# Reading the mutations of a minibinder against a DUF86 protein

The binder studied here covers a mostly helical surface of a DUF86 domain-containing protein. A hydrophobic patch of valines and a phenylalanine is bordered by arginines on one side and by an asparagine, a tryptophan and a glutamate on the other. The 78-residue minibinder meets this surface with its first two helices and the loop between them.

Target sequence: MLPHETKKYFFDIAEACDLIAQFTAGKTFADYQNDPLLRSAVERQFEIAGEALCQAIRRDANVAELISNSSRIISFRNRLIHGYSTISDNVVWGVVETNLPQLTREVKALLEK

Starting binder sequence: SWEEVEAIGRKVVFALFMQDENADFELAAELLDIMDDQSLSNDEVRRRALEAVKGLSPESQRKFAEGISEFLRVRAAA

Every structure, gain, loss and neutral effect described here is a computational estimate, not a measurement. Each mutant is made from, and compared with, the parent sequence, meaning the best design up to that point.

## 1. R10→D

R10, in binder helix 1, lies against the target's F29, N90, W93 and E97, with a hydrogen bond to N90 and a salt bridge to E97. Replacing it with aspartate is predicted to impair binding severely, and R10 stays.

The model finds no reliable placement for this mutant. Aspartate is probably too short to reach the same partners, and it brings a negative charge toward the target's E97.

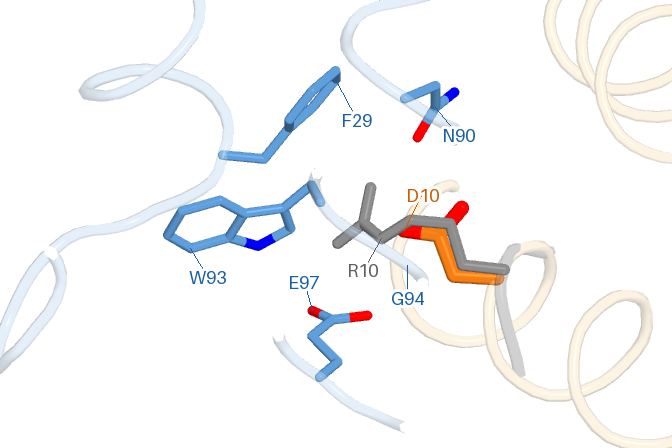
R10→D laid onto the parent's pose, with the old side chain in gray, the new one in orange, and target residues F29, N90, W93, G94 and E97 in blue. In every panel, a dashed line is a polar contact in that particular model; the description keeps to bonds found in a majority of the models.

## 2. E26→D

E26, in binder helix 2, rests against the target's R79 and forms a salt bridge with it. Shortening it to aspartate is predicted to improve binding, so E26→D enters the parent sequence.

D26 keeps the salt bridge without the packing, and the binder's R10 stops packing against the target's E97. A shorter side chain may lose less freedom on binding, though the contacts do not clearly explain the gain.

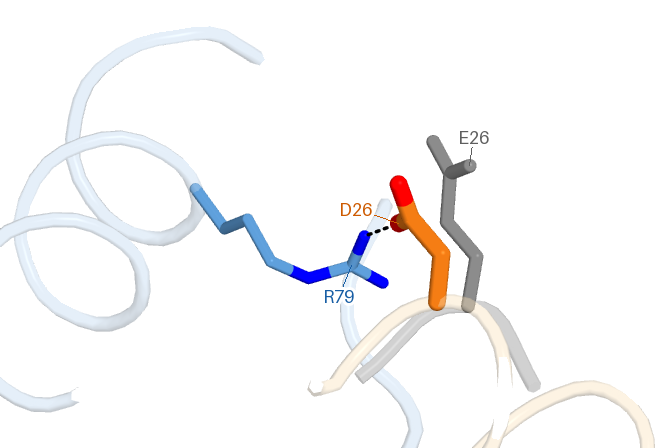
E26→D beside the target's R79.

## 3. F25→Q

The ring of F25, in binder helix 2, sits among the target's R72, F76, V91 and V95. With glutamine here, the mutant is far less likely to bind, by the model, and is set aside.

No convincing complex emerges. The site is largely nonpolar, and a flexible amide presumably fills it poorly while giving up its hydrogen bonds to water.

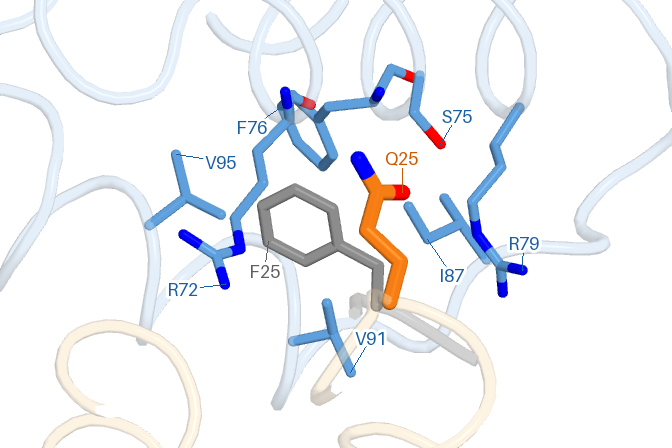
F25→Q laid onto the parent's pose, among target residues R72, S75, F76, R79, I87, V91 and V95.

## 4. L32→Y

Further along binder helix 2, L32 touches the target's N90 and V91. Tyrosine in its place is predicted to diminish binding sharply, so the leucine remains.

The mutant's position on the target is uncertain. The larger ring or its hydroxyl may be hard to accommodate, and this mutation alone cannot separate size from polarity.

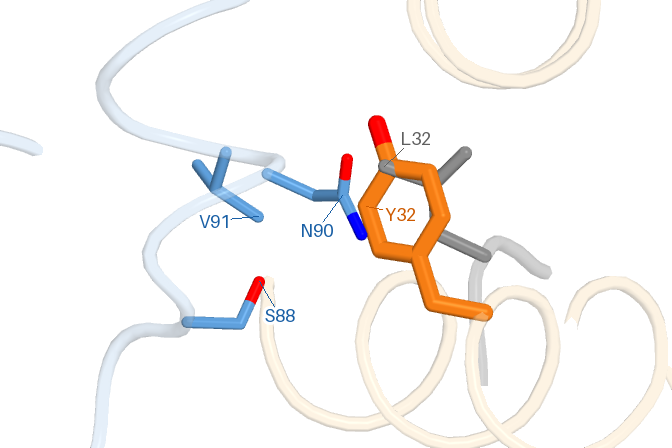
L32→Y with the target's S88, N90 and V91.

## 5. R10→M

Methionine replaces the binder's R10, which contacts the target's F29 and W93, hydrogen-bonds to N90 and pairs with E97. The mutant is far inferior by the score and is dropped.

It has no dependable bound pose. Methionine is long and carries no negative charge, so the result suggests that reach is not enough: the site seems to need arginine's charged, hydrogen-bonding tip.

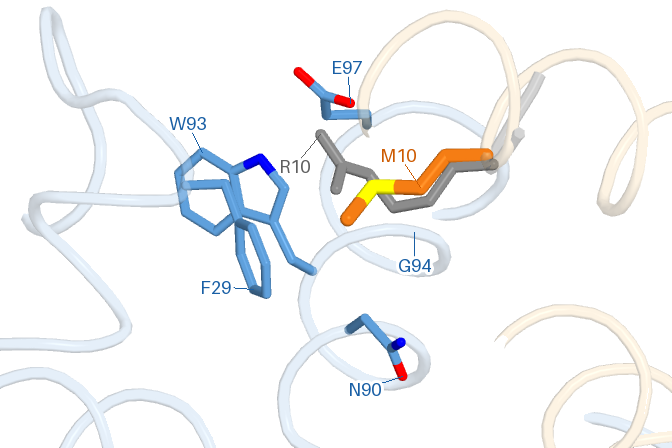
R10→M with target residues F29, N90, W93, G94 and E97.

## 6. N22→D

N22, in the binder's loop, only grazes the target's R72. Changing it to aspartate leaves predicted binding about the same, and the parent sequence stands.

D22 also just brushes that arginine, while the binder's L32 loses contact with the target's V91. An opposite charge nearby apparently adds little when no salt bridge forms.

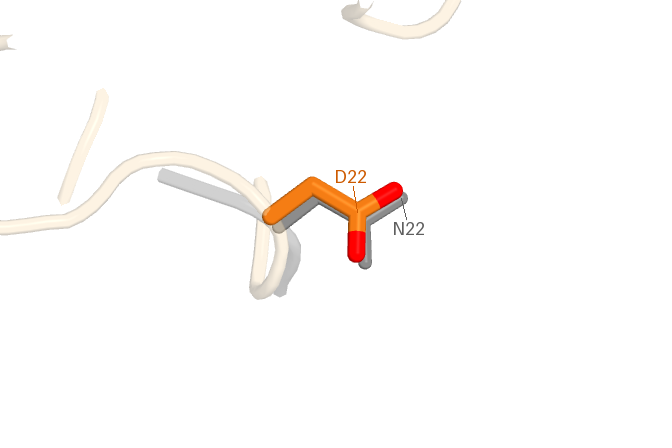
N22→D, with no target residue close enough to be drawn.

## 7. A7→K and I8→K

A7 and I8, neighbors in binder helix 1, have no consistent contact with the target. Turning both into lysine is predicted to boost binding, and both mutations are carried forward.

K7 lightly touches the target's E97, and K8 has no steady partner. The binder's R10 regains its packing against E97, its F25 trades the target's R72 for S75, and its E21 loses a backbone hydrogen bond to R72. Extra positive charge near the target's glutamate may help, but neither lysine can be credited alone.

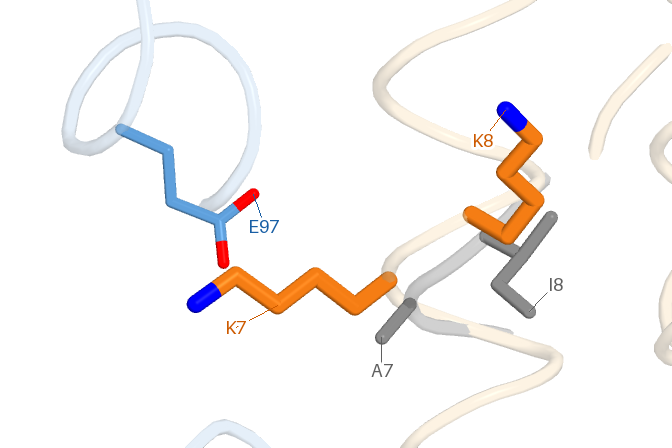
A7→K and I8→K with the target's E97.

## 8. F17→W

F17, late in binder helix 1, leans on the target's R72 and hydrogen-bonds to it through the backbone. The tryptophan mutant is about level by the score and is not adopted.

W17 preserves both interactions. Elsewhere, the binder's M18 and F25 pick up the target's T98 and I87, respectively, while its E6 and F25 let go of the target's F29 and R79. The larger ring seems to redistribute contacts without a net benefit.

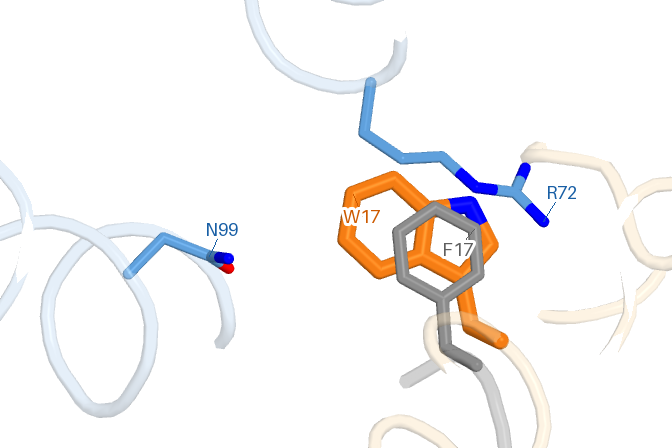
F17→W with the target's R72 and N99.

## 9. E3→W and N22→D

E3, early in binder helix 1, skims the target's T28, and loop residue N22 now has no regular target contact. Together, tryptophan and aspartate at these positions are predicted to impair binding greatly. Neither is kept.

W3 makes no lasting contact, and D22 just reaches the target's R72. Because N22→D alone is neutral in an earlier parent sequence, suspicion falls on the tryptophan, but these small contact changes do not explain so large a loss.

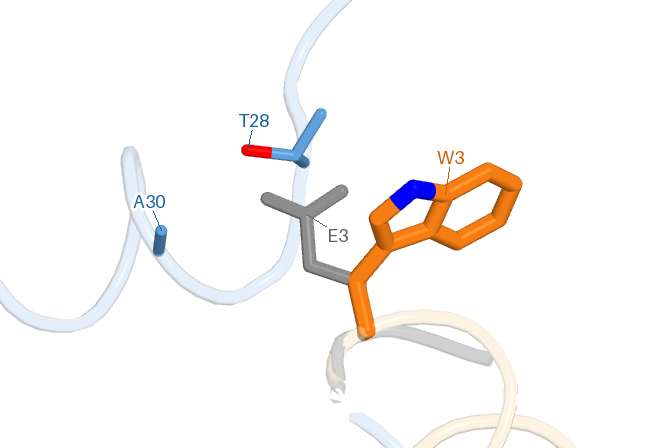
E3→W with the target's T28 and A30.

## 10. F14→Q and M18→V

In binder helix 1, F14 lies across the target's V91, G94, V95 and T98, while M18 has a glancing contact with the target's N69. Substituting glutamine and valine, respectively, makes the design much less likely to bind, by the model, and the pair is discarded.

The binder can no longer be placed with confidence. Glycine leaves a hollow on a helix surface that suits an aromatic ring, so losing F14 is the likelier cause, although the mutations are not tested separately.

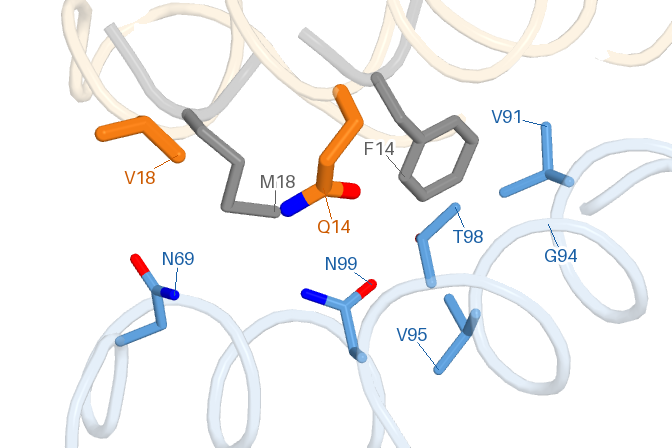
F14→Q and M18→V with target residues N69, V91, G94, V95, T98 and N99.

## 11. F17→M

The binder's F17, which meets the target's R72 with both ring and backbone, becomes methionine. This mutant is superior by the score and becomes the parent sequence.

M17 retains the packing and the backbone hydrogen bond, and neighboring M18 now also settles against the target's R72. A flexible aliphatic chain may fit around the arginine better than a rigid ring does.

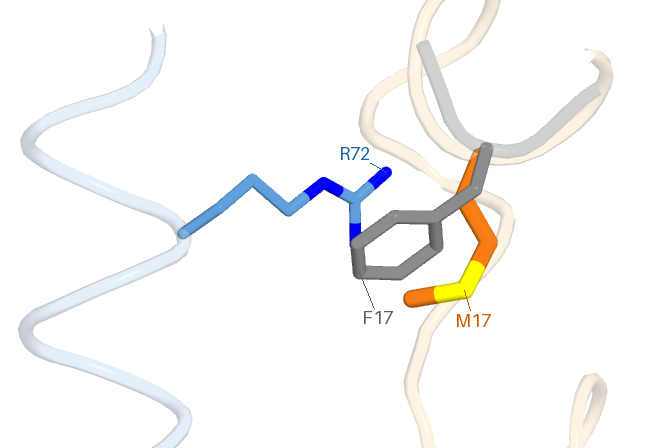
F17→M beside the target's R72.

## 12. M17→L and Q19→A

Leucine replaces the binder's M17, which lies against the target's R72, and alanine replaces Q19, a helix 1 residue with no stable target contact. Predicted binding is essentially unchanged, so neither mutation is retained.

L17 engages the arginine as methionine does, and the binder's M18 gains contact with the target's N69. Another aliphatic side chain of similar size appears to serve equally well.

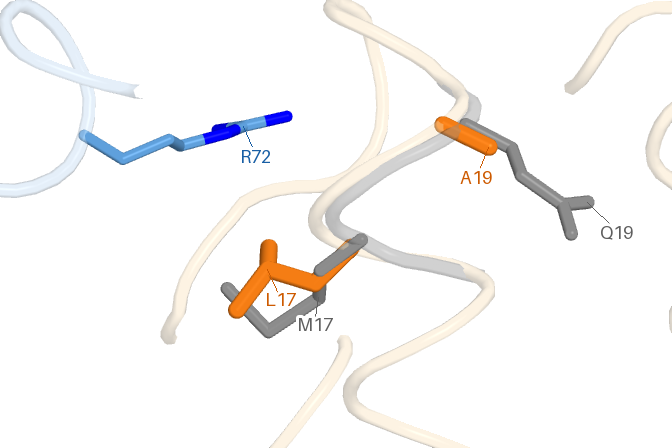
M17→L and Q19→A with the target's R72.

## 13. M18→Y and D20→T

Both binder residues engage the target's R72, M18 by packing and loop residue D20 through a backbone hydrogen bond. Changing them to tyrosine and threonine is predicted to diminish binding, and the parent sequence holds.

Y18 instead lies against the target's N69 and N99, hydrogen-bonding to N99. T20 keeps the backbone bond, while the binder's F25 loses the target's R79. The new contacts may not repay the packing lost at the arginines, though either mutation could be responsible.

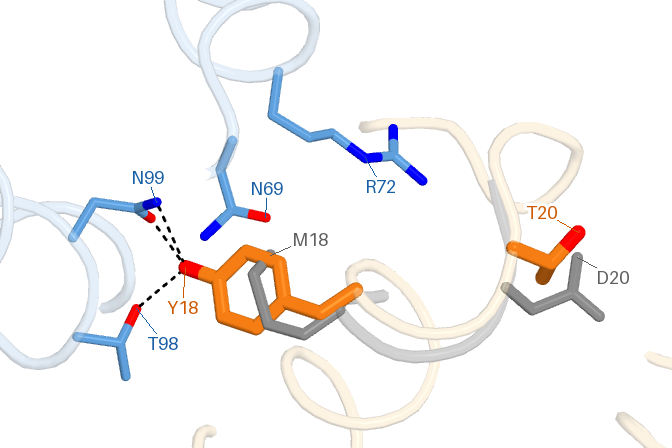
M18→Y and D20→T with target residues N69, R72, T98 and N99.

## 14. M17→A

Alanine cuts the binder's M17, which flanks the target's R72, back to a methyl group. The mutant is inferior by the score, so methionine stays.

A17 still makes the backbone hydrogen bond but no longer packs against the arginine, and the binder's F25 loses the target's S75. This suggests that the side chain contributes something beyond the backbone bond.

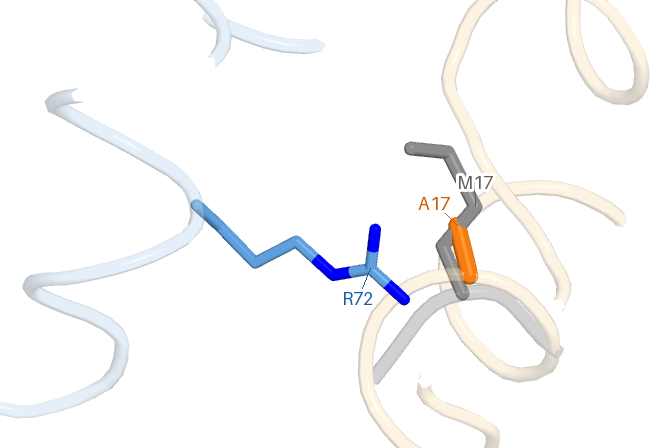
M17→A beside the target's R72.

## 15. A23→V

A23, in the binder's loop, hydrogen-bonds to the target's R72 through its backbone. Valine here has no clear effect on predicted binding and is not taken up.

V23 makes the same bond, although the binder's F25 slips off the target's R79. A main-chain interaction plausibly depends little on the side chain, provided the loop holds its shape.

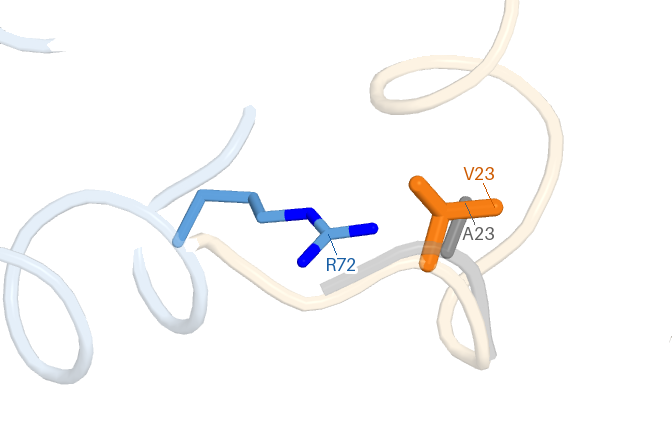
A23→V beside the target's R72.

## 16. M17→D

Aspartate takes the place of the binder's M17, whose side chain and backbone both meet the target's R72. The mutation is predicted to impair binding heavily and is rejected.

Despite its complementary charge, D17 has no persistent target contact, and the binder's D20 loses its backbone bond to R72 as well. Aspartate is short, strongly hydrated and unfavorable in helices, so it may unsettle the segment that cradles the arginine.

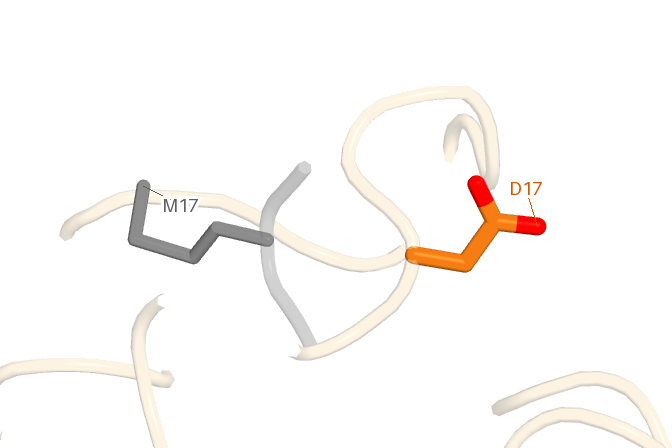
M17→D with the old binder laid onto the new pose and no target residue close enough to be drawn.

## 17. A23→L and L32→F

The binder's A23 bonds through its backbone to the target's R72, and its L32 rests on the target's N90. With leucine and phenylalanine in their respective places, the mutant is about as likely to bind as before, by the model. The parent sequence is unchanged.

L23 keeps the backbone bond, F32 touches the target's N90 and V91, and the binder's F25 loses the target's R79. Since a ring is tolerated here, the hydroxyl is the likelier problem in L32→Y, although the surrounding sequences differ.

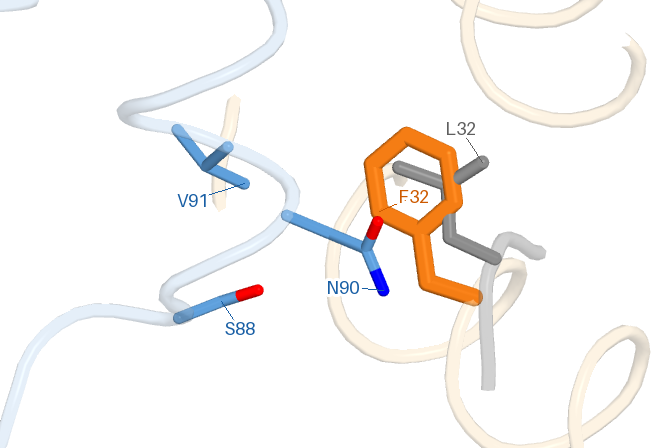
L32→F with the target's S88, N90 and V91.

## 18. D26→Q

The binder's D26 forms a salt bridge with the target's R79. Exchanging it for uncharged glutamine gives a comparable design by the score, and D26 remains.

Q26 makes only faint contact with that arginine, and the binder's M18 comes away from the target's R72. The salt bridge thus looks dispensable, perhaps because water competes for it. The earlier gain from E26→D may owe more to removing glutamate than to a better ion pair.

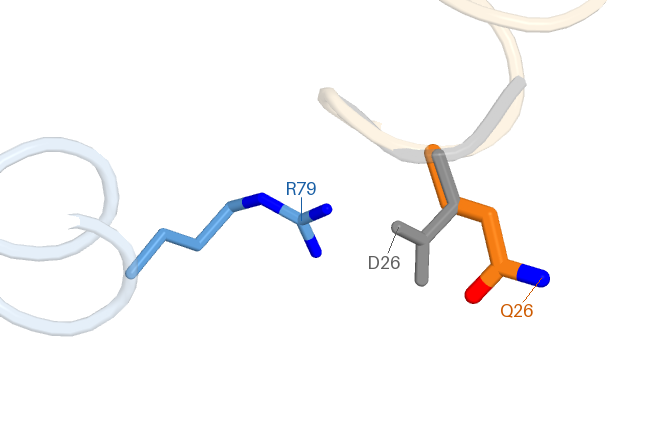
D26→Q beside the target's R79.

## 19. E6→Q

E6, in binder helix 1, sits against the target's F29. Glutamine is predicted neither to improve nor to impair binding appreciably, and it is not carried forward.

Q6 keeps the contact, while the binder's M18 stops packing against the target's R72. The two side chains have nearly the same shape, which probably matters more here than charge.

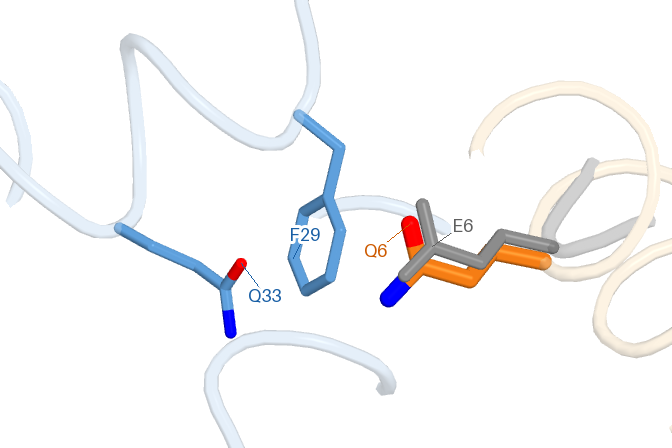
E6→Q with the target's F29 and Q33.

## The resulting design and what the target favors

The best design overall is mutant 11, which carries A7→K, I8→K, F17→M and E26→D. It is far superior to the starting binder by the score, and its interface is predicted with confidence.

Final binder sequence: SWEEVEKKGRKVVFALMMQDENADFDLAAELLDIMDDQSLSNDEVRRRALEAVKGLSPESQRKFAEGISEFLRVRAAA

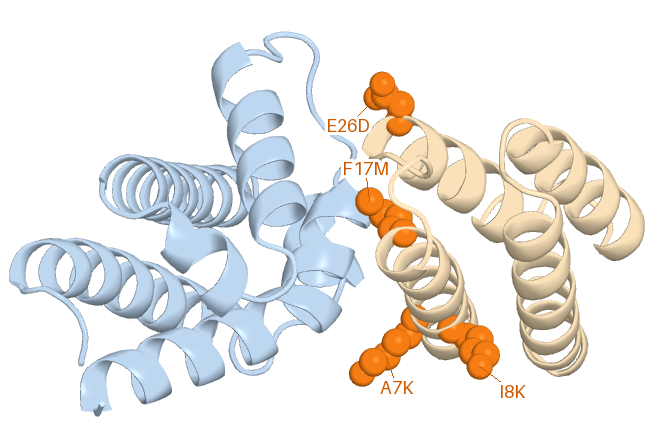
The whole final complex, with the target in pale blue, the binder in pale orange and the side chains that differ from the start as orange spheres.

The predictions favor an arginine at binder position 10, spanning the target's F29 and W93 and bonding to N90 and E97. They favor phenylalanine at position 25, and probably at 14, over the hydrophobic patch around the target's V91. Beside the target's R72, they prefer a medium-sized aliphatic residue, methionine or leucine, at position 17, with backbone hydrogen bonds from binder positions 17, 20 and 23.

Binder position 32 accepts leucine or phenylalanine, position 26 does well with aspartate or glutamine, and lysines at 7 and 8 are favored as a pair. Positions 6 and 23 tolerate the substitutions tried.

The predictions argue against removing the binder's R10, making its central phenylalanines polar, putting tyrosine at 32, or using alanine or aspartate at 17. The paired mutations that put large aromatics at positions 3 and 18 also fare poorly. Near the target's arginines, close nonpolar packing and a well-placed backbone appear to count for more than added negative charge.